The target here is the KTSC domain-containing protein from Alteribacter, possibly just one domain of it, and the binder is an antibody Fv. Everything below, structures and outcomes alike, is what a structure prediction model expects, not something measured, and real binding may differ.

Target sequence: MEMEFVQINDQQVKSLAYDDMNQQLHVRYQNGEYLVYYGVKKADYVALQGTADTAGFIDSKIALDYRSERMN

Starting design, heavy then light: VH: EVQLLESGGGLVQPGGSLRLSCAASGFTLREYYTSWVRQAPGKGLEWVSAINRRSRSTYYADSVKGRFTISRDNSKNTLYLQMNSLRAEDTAVYYCVKLGQYTINSNPDDDDSWGRGTTVTVSS VL: QSVLTQPPSVSEAPGQRVTIACSGSSSNIGTAHVSWYQQLPGKAPTLLIYYSDYRASGVSDRFSGSKSGTSASLAISGLQSEDEADYYCAAYDSNVGDSVFGGGTKVTVL

This is the structural model for those sequences.
Amino acid sequence: MEMEFVQINDQQVKSLAYDDMNQQLHVRYQNGEYLVYYGVKKADYVALQGTADTAGFIDSKIALDYRSERMN
Amino acid sequence: EVQLLESGGGLVQPGGSLRLSCAASGFTLREYYTSWVRQAPGKGLEWVSAINRRSRSTYYADSVKGRFTISRDNSKNTLYLQMNSLRAEDTAVYYCVKLGQYTINSNPDDDDSWGRGTTVTVSS
Amino acid sequence: QSVLTQPPSVSEAPGQRVTIACSGSSSNIGTAHVSWYQQLPGKAPTLLIYYSDYRASGVSDRFSGSKSGTSASLAISGLQSEDEADYYCAAYDSNVGDSVFGGGTKVTVL
């Protein structure tokens, strides 16, 4: 199953993709940065999809709970 | 200059306990994903445990789960590994590791750093 | 037993080029970046390569990394006696839930 990036209406986040098989959250930012968060639980991705503040949720929850790497 | 200095290793009998410390300088420990990696004599590297920034999450290898506890003291800028119920296979040099982490506001040149290690020997 | 597979040793004459393979899977190298660490005799490991092909600060351009599919490679050109060390590849693995390492490769300069 291939993941697809979903475009996000946010000042900092451009798009998201969730790789369910590898539990990876892919985040592409408006400034060109591309980060992957590892081991992200499906429930946290679902909560992220439901937020009005995507960048805020990532900074206050995802980045504090999950390890990441910059892909680019 | 980033530095990590491990201490607390030694000789202990099977079933015993040790507490390892990693004194950090040149960076604020709580703002980074930090981990313990060990190396048994003549063997390769093995990840043991990690704590995410601001103590939001802790992680353990299956081989140590339930016996080891990672923790952090922000006032001392120090990472700990409490090791209980030690076994012969826990004999290793234990390294403290700061991993580079990138957020939208992070410095992209923030490299990984390793300490010098502290030796734990579990033997009768 | 290491999750990532490396040859146990490689050797070459001074000035020559060696390469060290690192074989993984879709749960690690296939979706995550590869780091390489150099461990000089009696010393702690130090970061050599991150993001699969970027050199860490102060690392000679004789060292280069690459990644393709589920495999990675470290190359050392112009081999020198100070390059004698153990070299480890590493990557995040989604099954383990953190970093996995290769078994290490001993480089010997003949």

Residues are numbered straight along each chain, not by an antibody scheme. In the predicted starting pose, the heavy chain's second loop lies over the end of a target helix. Heavy Asn52, Ser57 and Tyr59 hydrogen-bond to the target's backbone there, at Leu64 and Asp65, while heavy Arg56 forms a salt bridge with Asp65 and sits close to Lys61, a like charge. Heavy Tyr33 and Leu99 pack on the target's Arg67. The light chain covers the neighbouring strands: Thr31 hydrogen-bonds to Gln24, Ala32 and Tyr92 pack on Tyr38, Ser94 meets Asn22, Tyr51 packs on Arg70, and Asp98 makes a salt bridge with Arg67. Each design below is compared with the current lead, the best one so far.

The first design carries one replacement, light His33 to Ala, in the first light-chain loop. There is reason to expect that it makes binding to the target neither stronger nor weaker, so the lead stays put. His33 packs on the target's Glu69 and Met71, and its backbone hydrogen-bonds to Glu69. Ala33 keeps the Met71 contact, and its backbone bonds to Tyr38 instead. The likely reading is that the imidazole ring adds little that a small side chain can't do without.

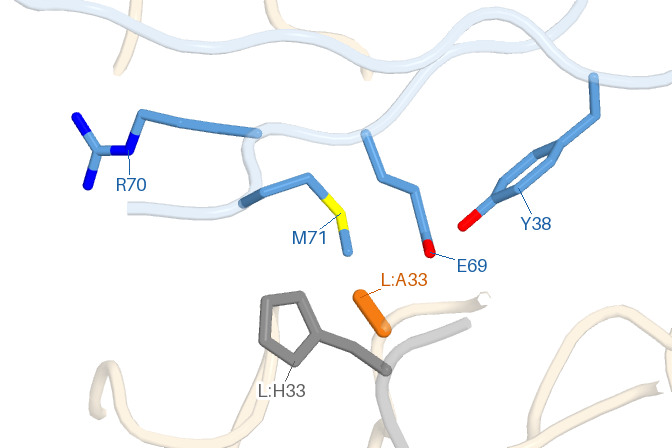
Close-up of light His33 to Ala, with the old side chain in gray, the new one in orange and the target's Tyr38, Glu69, Arg70 and Met71 in blue. These views use one predicted model apiece and draw its polar contacts as dashes; the description keeps to bonds found in a majority of the models.

Next come three light-chain replacements together: Ser26 to Ile, Ser27 to Lys and Ser99 to Leu. Our model suggests that the set hinders recognition of the target, a plain step down, and it is dropped. Ser26 and Ser27 only graze the target's Asn22, whereas Ser99 hydrogen-bonds to Arg67. Leu99 has no polar group in its side chain to replace that bond, which may be part of the problem. The model settles on no reliable pose for the new design, so the blame can't be divided among the three.

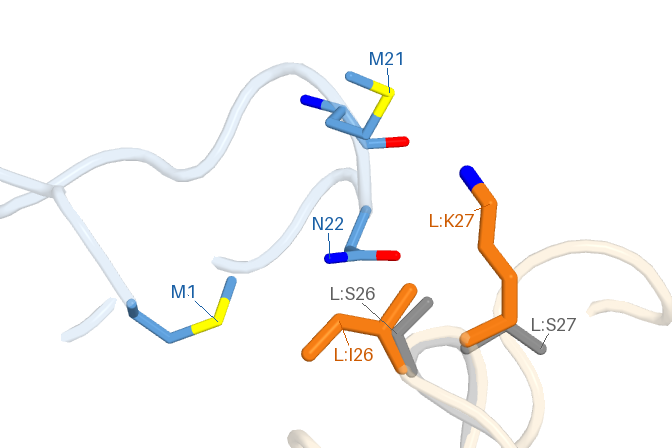
Close-up of light Ser27 to Lys and Ser26 to Ile, near the target's Met1, Met21 and Asn22.

Now two heavy-chain replacements: Arg56 to Ser in the second loop and Leu99 to Tyr in the third. My guess is that the pair strengthens binding, plainly so in the prediction, and both are carried forward. Arg56 gives up its salt bridge with the target's Asp65 and its packing there and on Leu64; Ser56 only just reaches Asp65. Tyr99 still packs on Arg67, as Leu99 does. Nearby, heavy Arg54 picks up a hydrogen bond to the backbone of Ser60 and packing on Asp65. A flat aromatic ring generally suits an arginine, which may favor Tyr99, but nothing here separates the two changes.

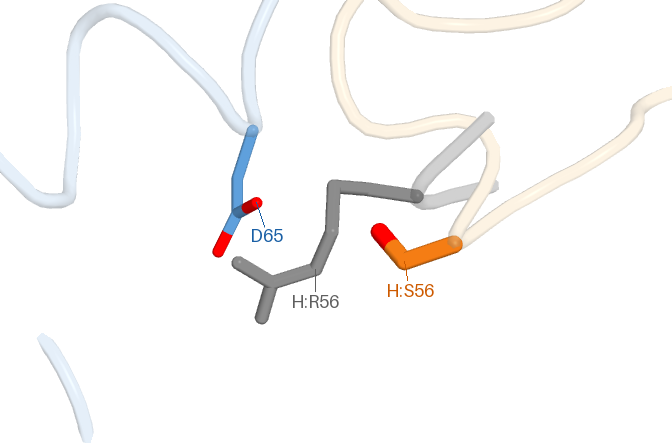
Close-up of heavy Arg56 to Ser beside the target's Asp65, with the old binder laid onto the new pose.

Light Tyr51 to Asp, in the second light-chain loop, is predicted to be a large loss for binding, and the current lead stands. In that lead, Tyr51 lies against the target's Glu69 and Arg70. Asp51 is much smaller and has no ring to cover them, and its negative charge would be unwelcome near Glu69, which probably outweighs any attraction to Arg70. The prediction gives no trustworthy placement for it, so its actual contacts can't be read.

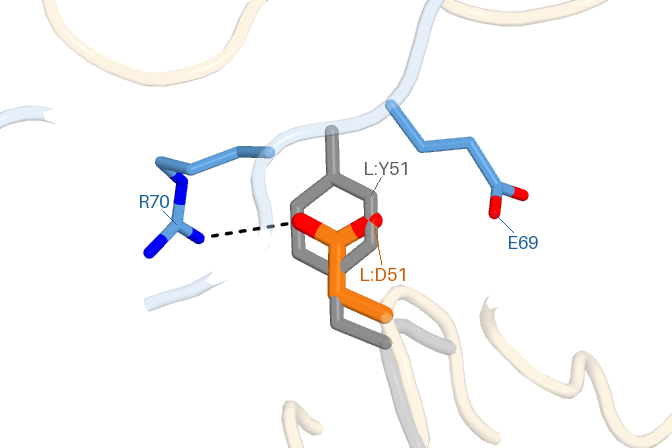
Close-up of light Tyr51 to Asp, with the target's Glu69 and Arg70.

Then heavy Tyr33 to Trp, in the first heavy-chain loop. The way I see it, this replacement is a gain for binding, a plain one by prediction, and Trp33 joins the lead. Tyr33 packs on the target's Arg67 alone; Trp33 reaches both Arg67 and Tyr66. Heavy Arg54 also gains a hydrogen bond to the backbone of Lys61, while light Ser94 loses its contact with Asn22. The larger aromatic surface is the likeliest reason, since it covers more of the target at this spot.

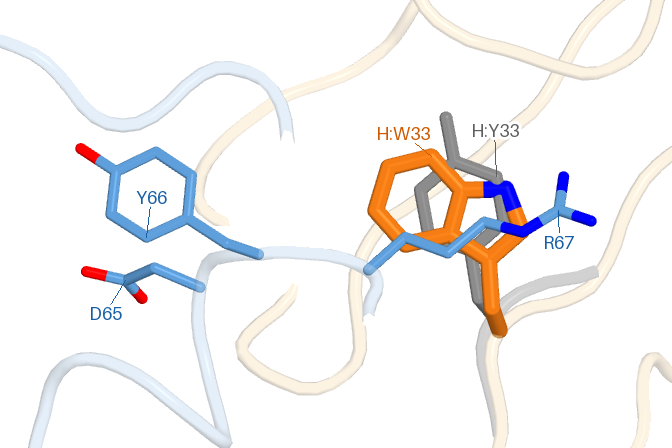
Close-up of heavy Tyr33 to Trp, with the target's Asp65, Tyr66 and Arg67.

The next design combines heavy Trp33 to Ser, light Ser26 to Tyr and light His33 to Lys. The combined change seems to hurt, and badly, in the prediction, so none of it is kept. Trp33 covers the target's Tyr66 and Arg67, Ser26 grazes Asn22, and His33 sits on Glu69 and Met71. Ser33 is too small to replace the indole's coverage, which plausibly costs a good deal. Still, with three changes at once and no dependable pose, the individual shares stay unknown.

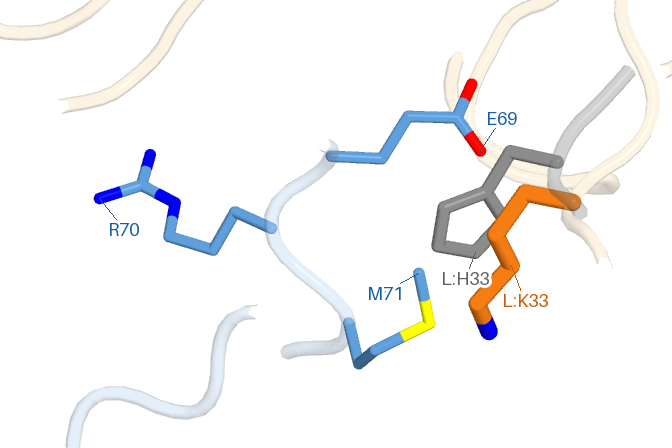
Close-up of light His33 to Lys, with the target's Glu69, Arg70 and Met71.

Heavy Asn52 to Gln is a small-looking replacement in the second heavy-chain loop. There is reason to expect that it makes binding to the target much weaker, and the lead is unchanged. Asn52's side chain hydrogen-bonds to the backbone of the target's Asp65 and packs on that residue. Gln52 carries the same amide on a longer side chain, so the likely trouble is length, not polarity. With no reliable pose for Gln52, that remains an inference.

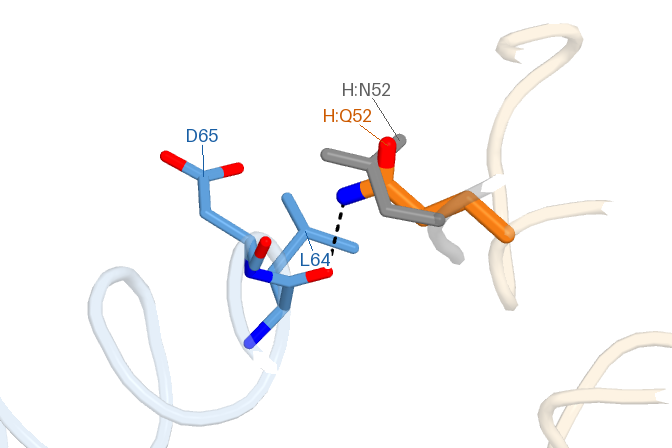
Close-up of heavy Asn52 to Gln, with the target's Leu64 and Asp65.

Another triple follows: heavy Tyr99 to His, heavy Ile104 to Val and light His33 to Glu. Our model suggests that this set strongly hinders recognition of the target, and it is set aside. Tyr99 packs on the target's Arg67, Ile104 on Tyr29, and His33 on Glu69 and Met71. Glu33 would put a negative charge close to Glu69, a likely source of repulsion. That is only a suspect, because the model can't place this design with any assurance and the three changes arrive together.

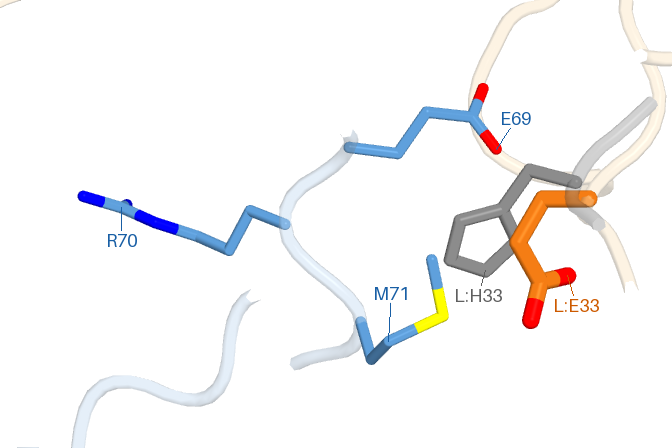
Close-up of light His33 to Glu, the variant laid onto the earlier design's pose, with the target's Glu69, Arg70 and Met71.

Back to the second heavy-chain loop, with Ser56 to Lys. My guess is that this replacement weakens binding, by a large margin in the prediction, and Ser56 remains. Ser56 just touches the target's Asp65. One might hope for a salt bridge from Lys56, yet it finds no lasting contact, and heavy Arg54 loses its hydrogen bond to the backbone of Lys61. Adding positive charge in a neighbourhood that already holds Lys61 is a plausible cost.

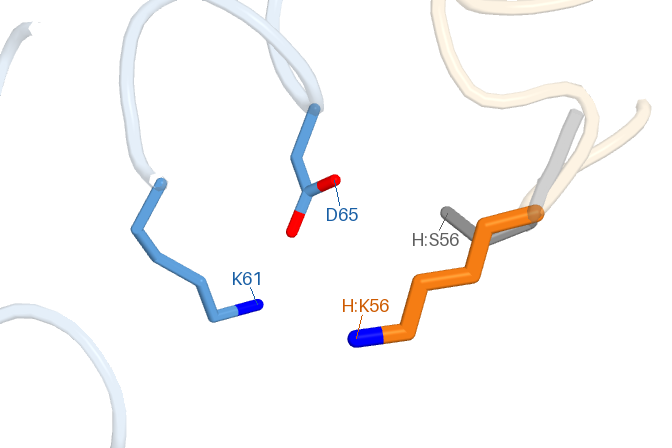
Close-up of heavy Ser56 to Lys, with the target's Lys61 and Asp65.

Heavy Gly100 to Leu, heavy Ile104 to Val and light His33 to Leu, taken together, are predicted to be binding-neutral, and the current lead is retained. Leu100 only brushes the target's Ser68, where Gly100 has no steady contact. Val104 packs on Tyr29 just as Ile104 does. Leu33 still packs on Glu69 and Met71 but loses the backbone hydrogen bond to Glu69. The likely reason for so little change is that the greasy contacts survive, though opposing effects could also cancel within the set.

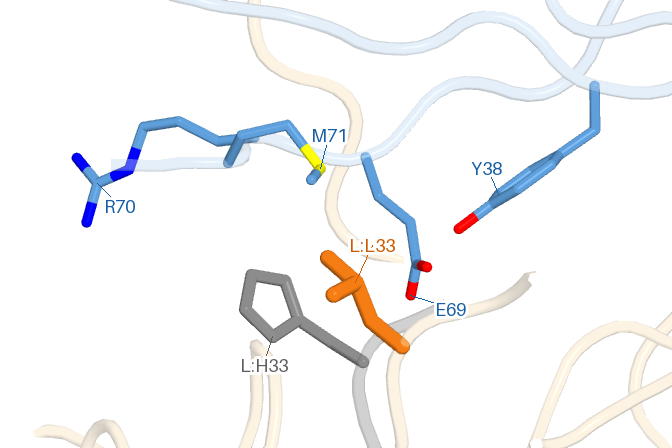
Close-up of light His33 to Leu, with the target's Tyr38, Glu69, Arg70 and Met71.

Light Tyr92 to Ile is a single replacement in the third light-chain loop. The way I see it, it is a gain for binding, again a plain one by prediction, and Ile92 is carried forward. In the lead, Tyr92 packs on the target's Tyr38; Ile92 packs on Tyr38, Arg67 and Glu69. Light Thr31 and Ser94 also gain contacts on the Asn22 to Tyr38 side, while heavy Arg54 gives up several backbone hydrogen bonds. A compact greasy side chain seems to fit better among these residues than a bulky ring.

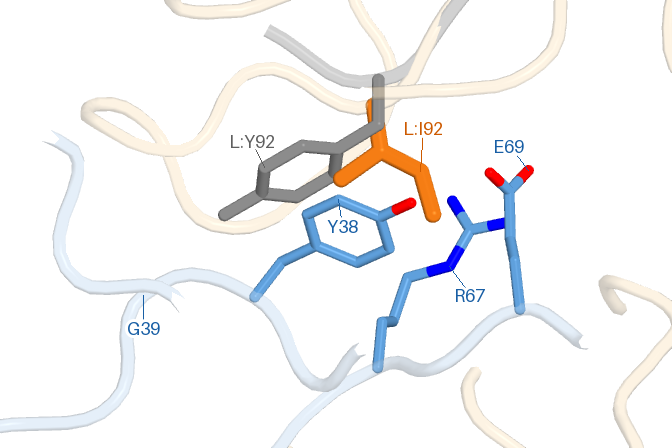
Close-up of light Tyr92 to Ile, with the target's Tyr38, Gly39, Arg67 and Glu69.

Now a pair, heavy Tyr102 to Asn with light Ile92 to Ala. The double change seems to hurt a great deal in the prediction, and it goes no further. Tyr102 hydrogen-bonds to the target's Glu33 and packs on Glu33 and Leu35, while Ile92 covers Tyr38, Arg67 and Glu69. Both newcomers are smaller, so lost coverage is the natural suspicion. The pose is too uncertain to show which loss matters more.

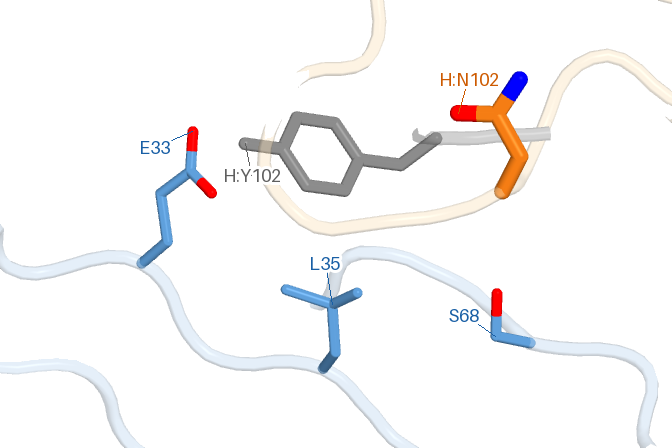
Close-up of heavy Tyr102 to Asn, with the target's Glu33, Leu35 and Ser68.

With heavy Ser56 to Thr, there is reason to expect binding to the target that is neither stronger nor weaker, so Ser56 stays. Ser56 now hydrogen-bonds to the target's Asp65, and Thr56 merely grazes it. Thr keeps the hydroxyl and adds only a methyl, with no charge, which probably explains why so little is expected to change.

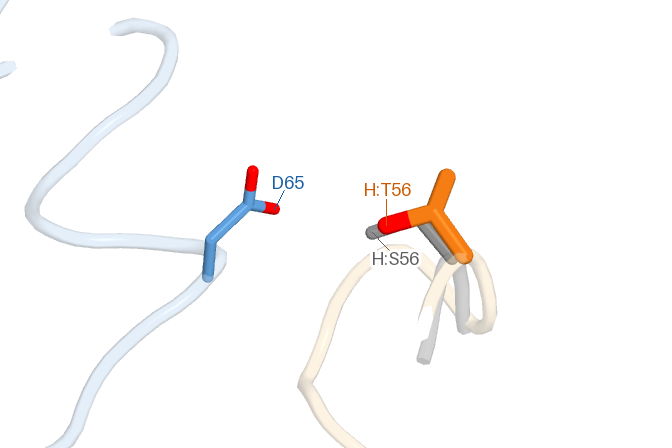
Close-up of heavy Ser56 to Thr, with the target's Asp65.

Heavy Trp33 to Gln tests the first heavy-chain loop on its own. Our model suggests that it greatly hinders recognition of the target, and Trp33 is kept. Trp33 packs on the target's Tyr66 and Arg67. Gln33 is polar and has no aromatic ring to lay over them, which is the probable cause. The model offers no firm pose for the replacement.

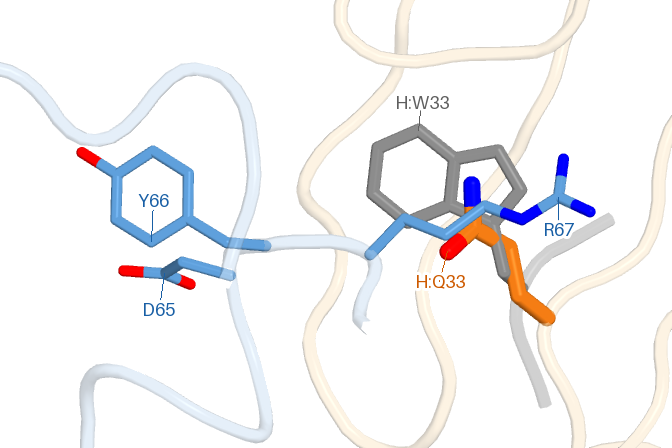
Close-up of heavy Trp33 to Gln, with the target's Asp65, Tyr66 and Arg67.

Heavy Tyr102 to Trp is next, in the third heavy-chain loop. My guess is that it leaves binding unchanged, as the prediction ranks it about level with the lead, which stays as it is. Tyr102 hydrogen-bonds to the target's Glu33 and packs on Glu33 and Leu35; Trp102 turns to Arg70 instead. One aromatic partner is traded for another, so the gain and the loss may roughly cancel.

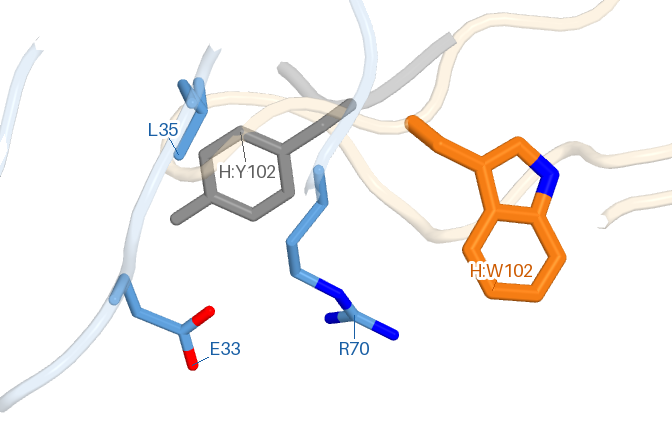
Close-up of heavy Tyr102 to Trp, with the target's Glu33, Leu35 and Arg70.

Three heavy-chain replacements come next: Gln101 to Asp, Tyr102 to Asp and Asp112 to Tyr. As a set they are predicted to be a gain for binding, a plain one, and all three enter the lead. The contacts explain little of it. Asp101 just touches the target's Ser68, Asp102 just touches Arg70, and position 112 has no steady contact before or after. Tyr102's contacts with Glu33 and Leu35 are gone. Light Ser26 gains a hydrogen bond to Asn22, and light Thr31 loses its backbone bond to Tyr38. Negative charge near Arg70 may help, but the credit can't be assigned.

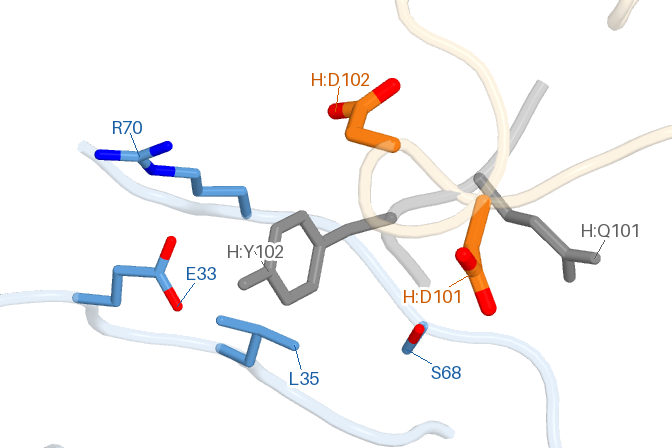
Close-up of heavy Tyr102 to Asp and Gln101 to Asp, with the target's Glu33, Leu35, Ser68 and Arg70.

Light Ser94 to Thr adds a single methyl in the third light-chain loop. The way I see it, this replacement is a loss for binding, and a large one by prediction, so Ser94 stays. Ser94's side chain hydrogen-bonds to the backbone of the target's Asn22 and to Gln24. Thr94 keeps the first bond and packs on Asn22, but loses the one to Gln24; light Ser26 also loses its bond to Asn22. The extra bulk probably disturbs a close fit, though the contact changes look modest for so large a drop.

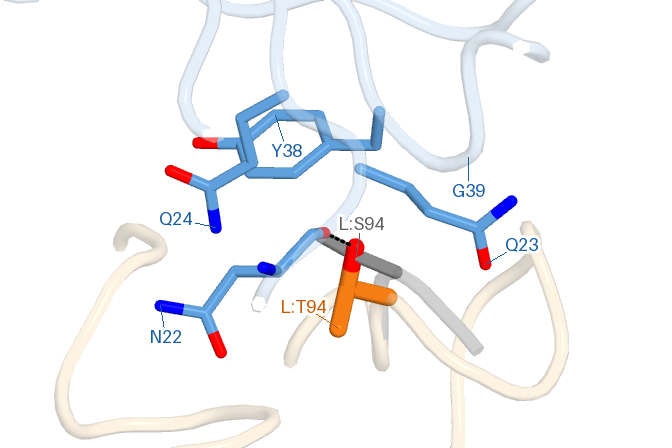
Close-up of light Ser94 to Thr, with the target's Asn22, Gln23, Gln24, Tyr38 and Gly39.

Finally, heavy Trp33 to Tyr is paired with heavy Asn107 to Pro. The double change seems to hurt, and severely, in the prediction, so neither is adopted. Tyr33 packs on the target's Arg67 but no longer on Tyr66, while Pro107 only skims Arg70. Heavy Asn52 and Ser55 gain hydrogen bonds to the backbone of Leu64, yet light Ser94 loses its bond to Gln24. Less aromatic coverage at position 33 fits the result, but the proline could be contributing too.

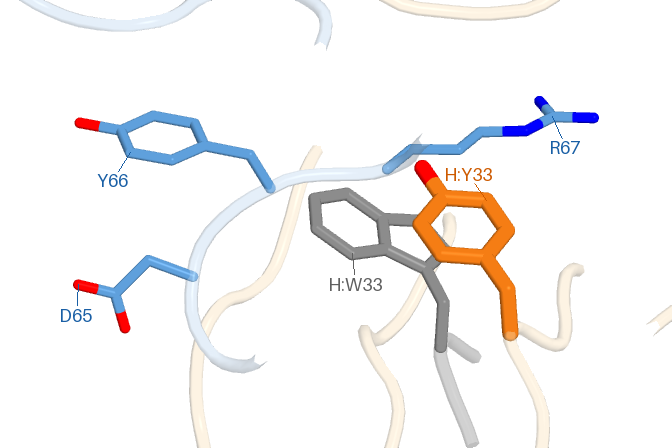
Close-up of heavy Trp33 to Tyr, with the target's Asp65, Tyr66 and Arg67.

That leaves the design with heavy Trp33, Ser56, Tyr99, Asp101, Asp102 and Tyr112 plus light Ile92 as the overall best, predicted to be far better than the starting one.

Final design, heavy then light: VH: EVQLLESGGGLVQPGGSLRLSCAASGFTLREYWTSWVRQAPGKGLEWVSAINRRSSSTYYADSVKGRFTISRDNSKNTLYLQMNSLRAEDTAVYYCVKYGDDTINSNPDDDYSWGRGTTVTVSS VL: QSVLTQPPSVSEAPGQRVTIACSGSSSNIGTAHVSWYQQLPGKAPTLLIYYSDYRASGVSDRFSGSKSGTSASLAISGLQSEDEADYYCAAIDSNVGDSVFGGGTKVTVL

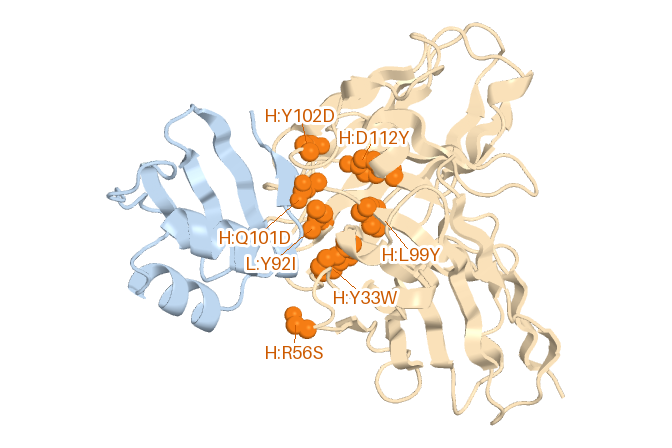
The whole final complex, with the target in pale blue, the binder in pale orange and the side chains that differ from the start shown as orange spheres.

So what does this target want from a binder? The predictions favor a broad aromatic at heavy 33, over the target's Tyr66 and Arg67. Trp beats Tyr there when tested alone, and Gln fails alone. At the helix end, keep heavy Asn52, whose side chain bonds to the backbone of Asp65; the longer Gln is not tolerated. Heavy 56 prefers a small hydroxyl side chain, Ser or Thr, and Lys is best avoided despite the nearby acid.

On the light chain, position 92 favors compact, greasy Ile over Tyr; Ala there fails only in company, so its own cost is unknown. Keep Ser94 for Asn22 and Gln24, without even an added methyl, and keep Tyr51 against Glu69 and Arg70 instead of an acid. Light 33 is forgiving: Ala is neutral alone and Leu neutral within a set, while Lys and Glu appear only in losing combinations.

Other lessons are softer. Tyr99 on the heavy chain arrives in a winning pair, and its swap to His sits in a losing triple. Heavy 102 accepts Trp without change and Asp within a winning set, so its aromatic ring looks dispensable. Light Ser99 and Asp98 both hold Arg67 in the final pose; losing Ser99 is tested only alongside other changes, and Asp98 is never varied, so leaving both alone is the cautious choice.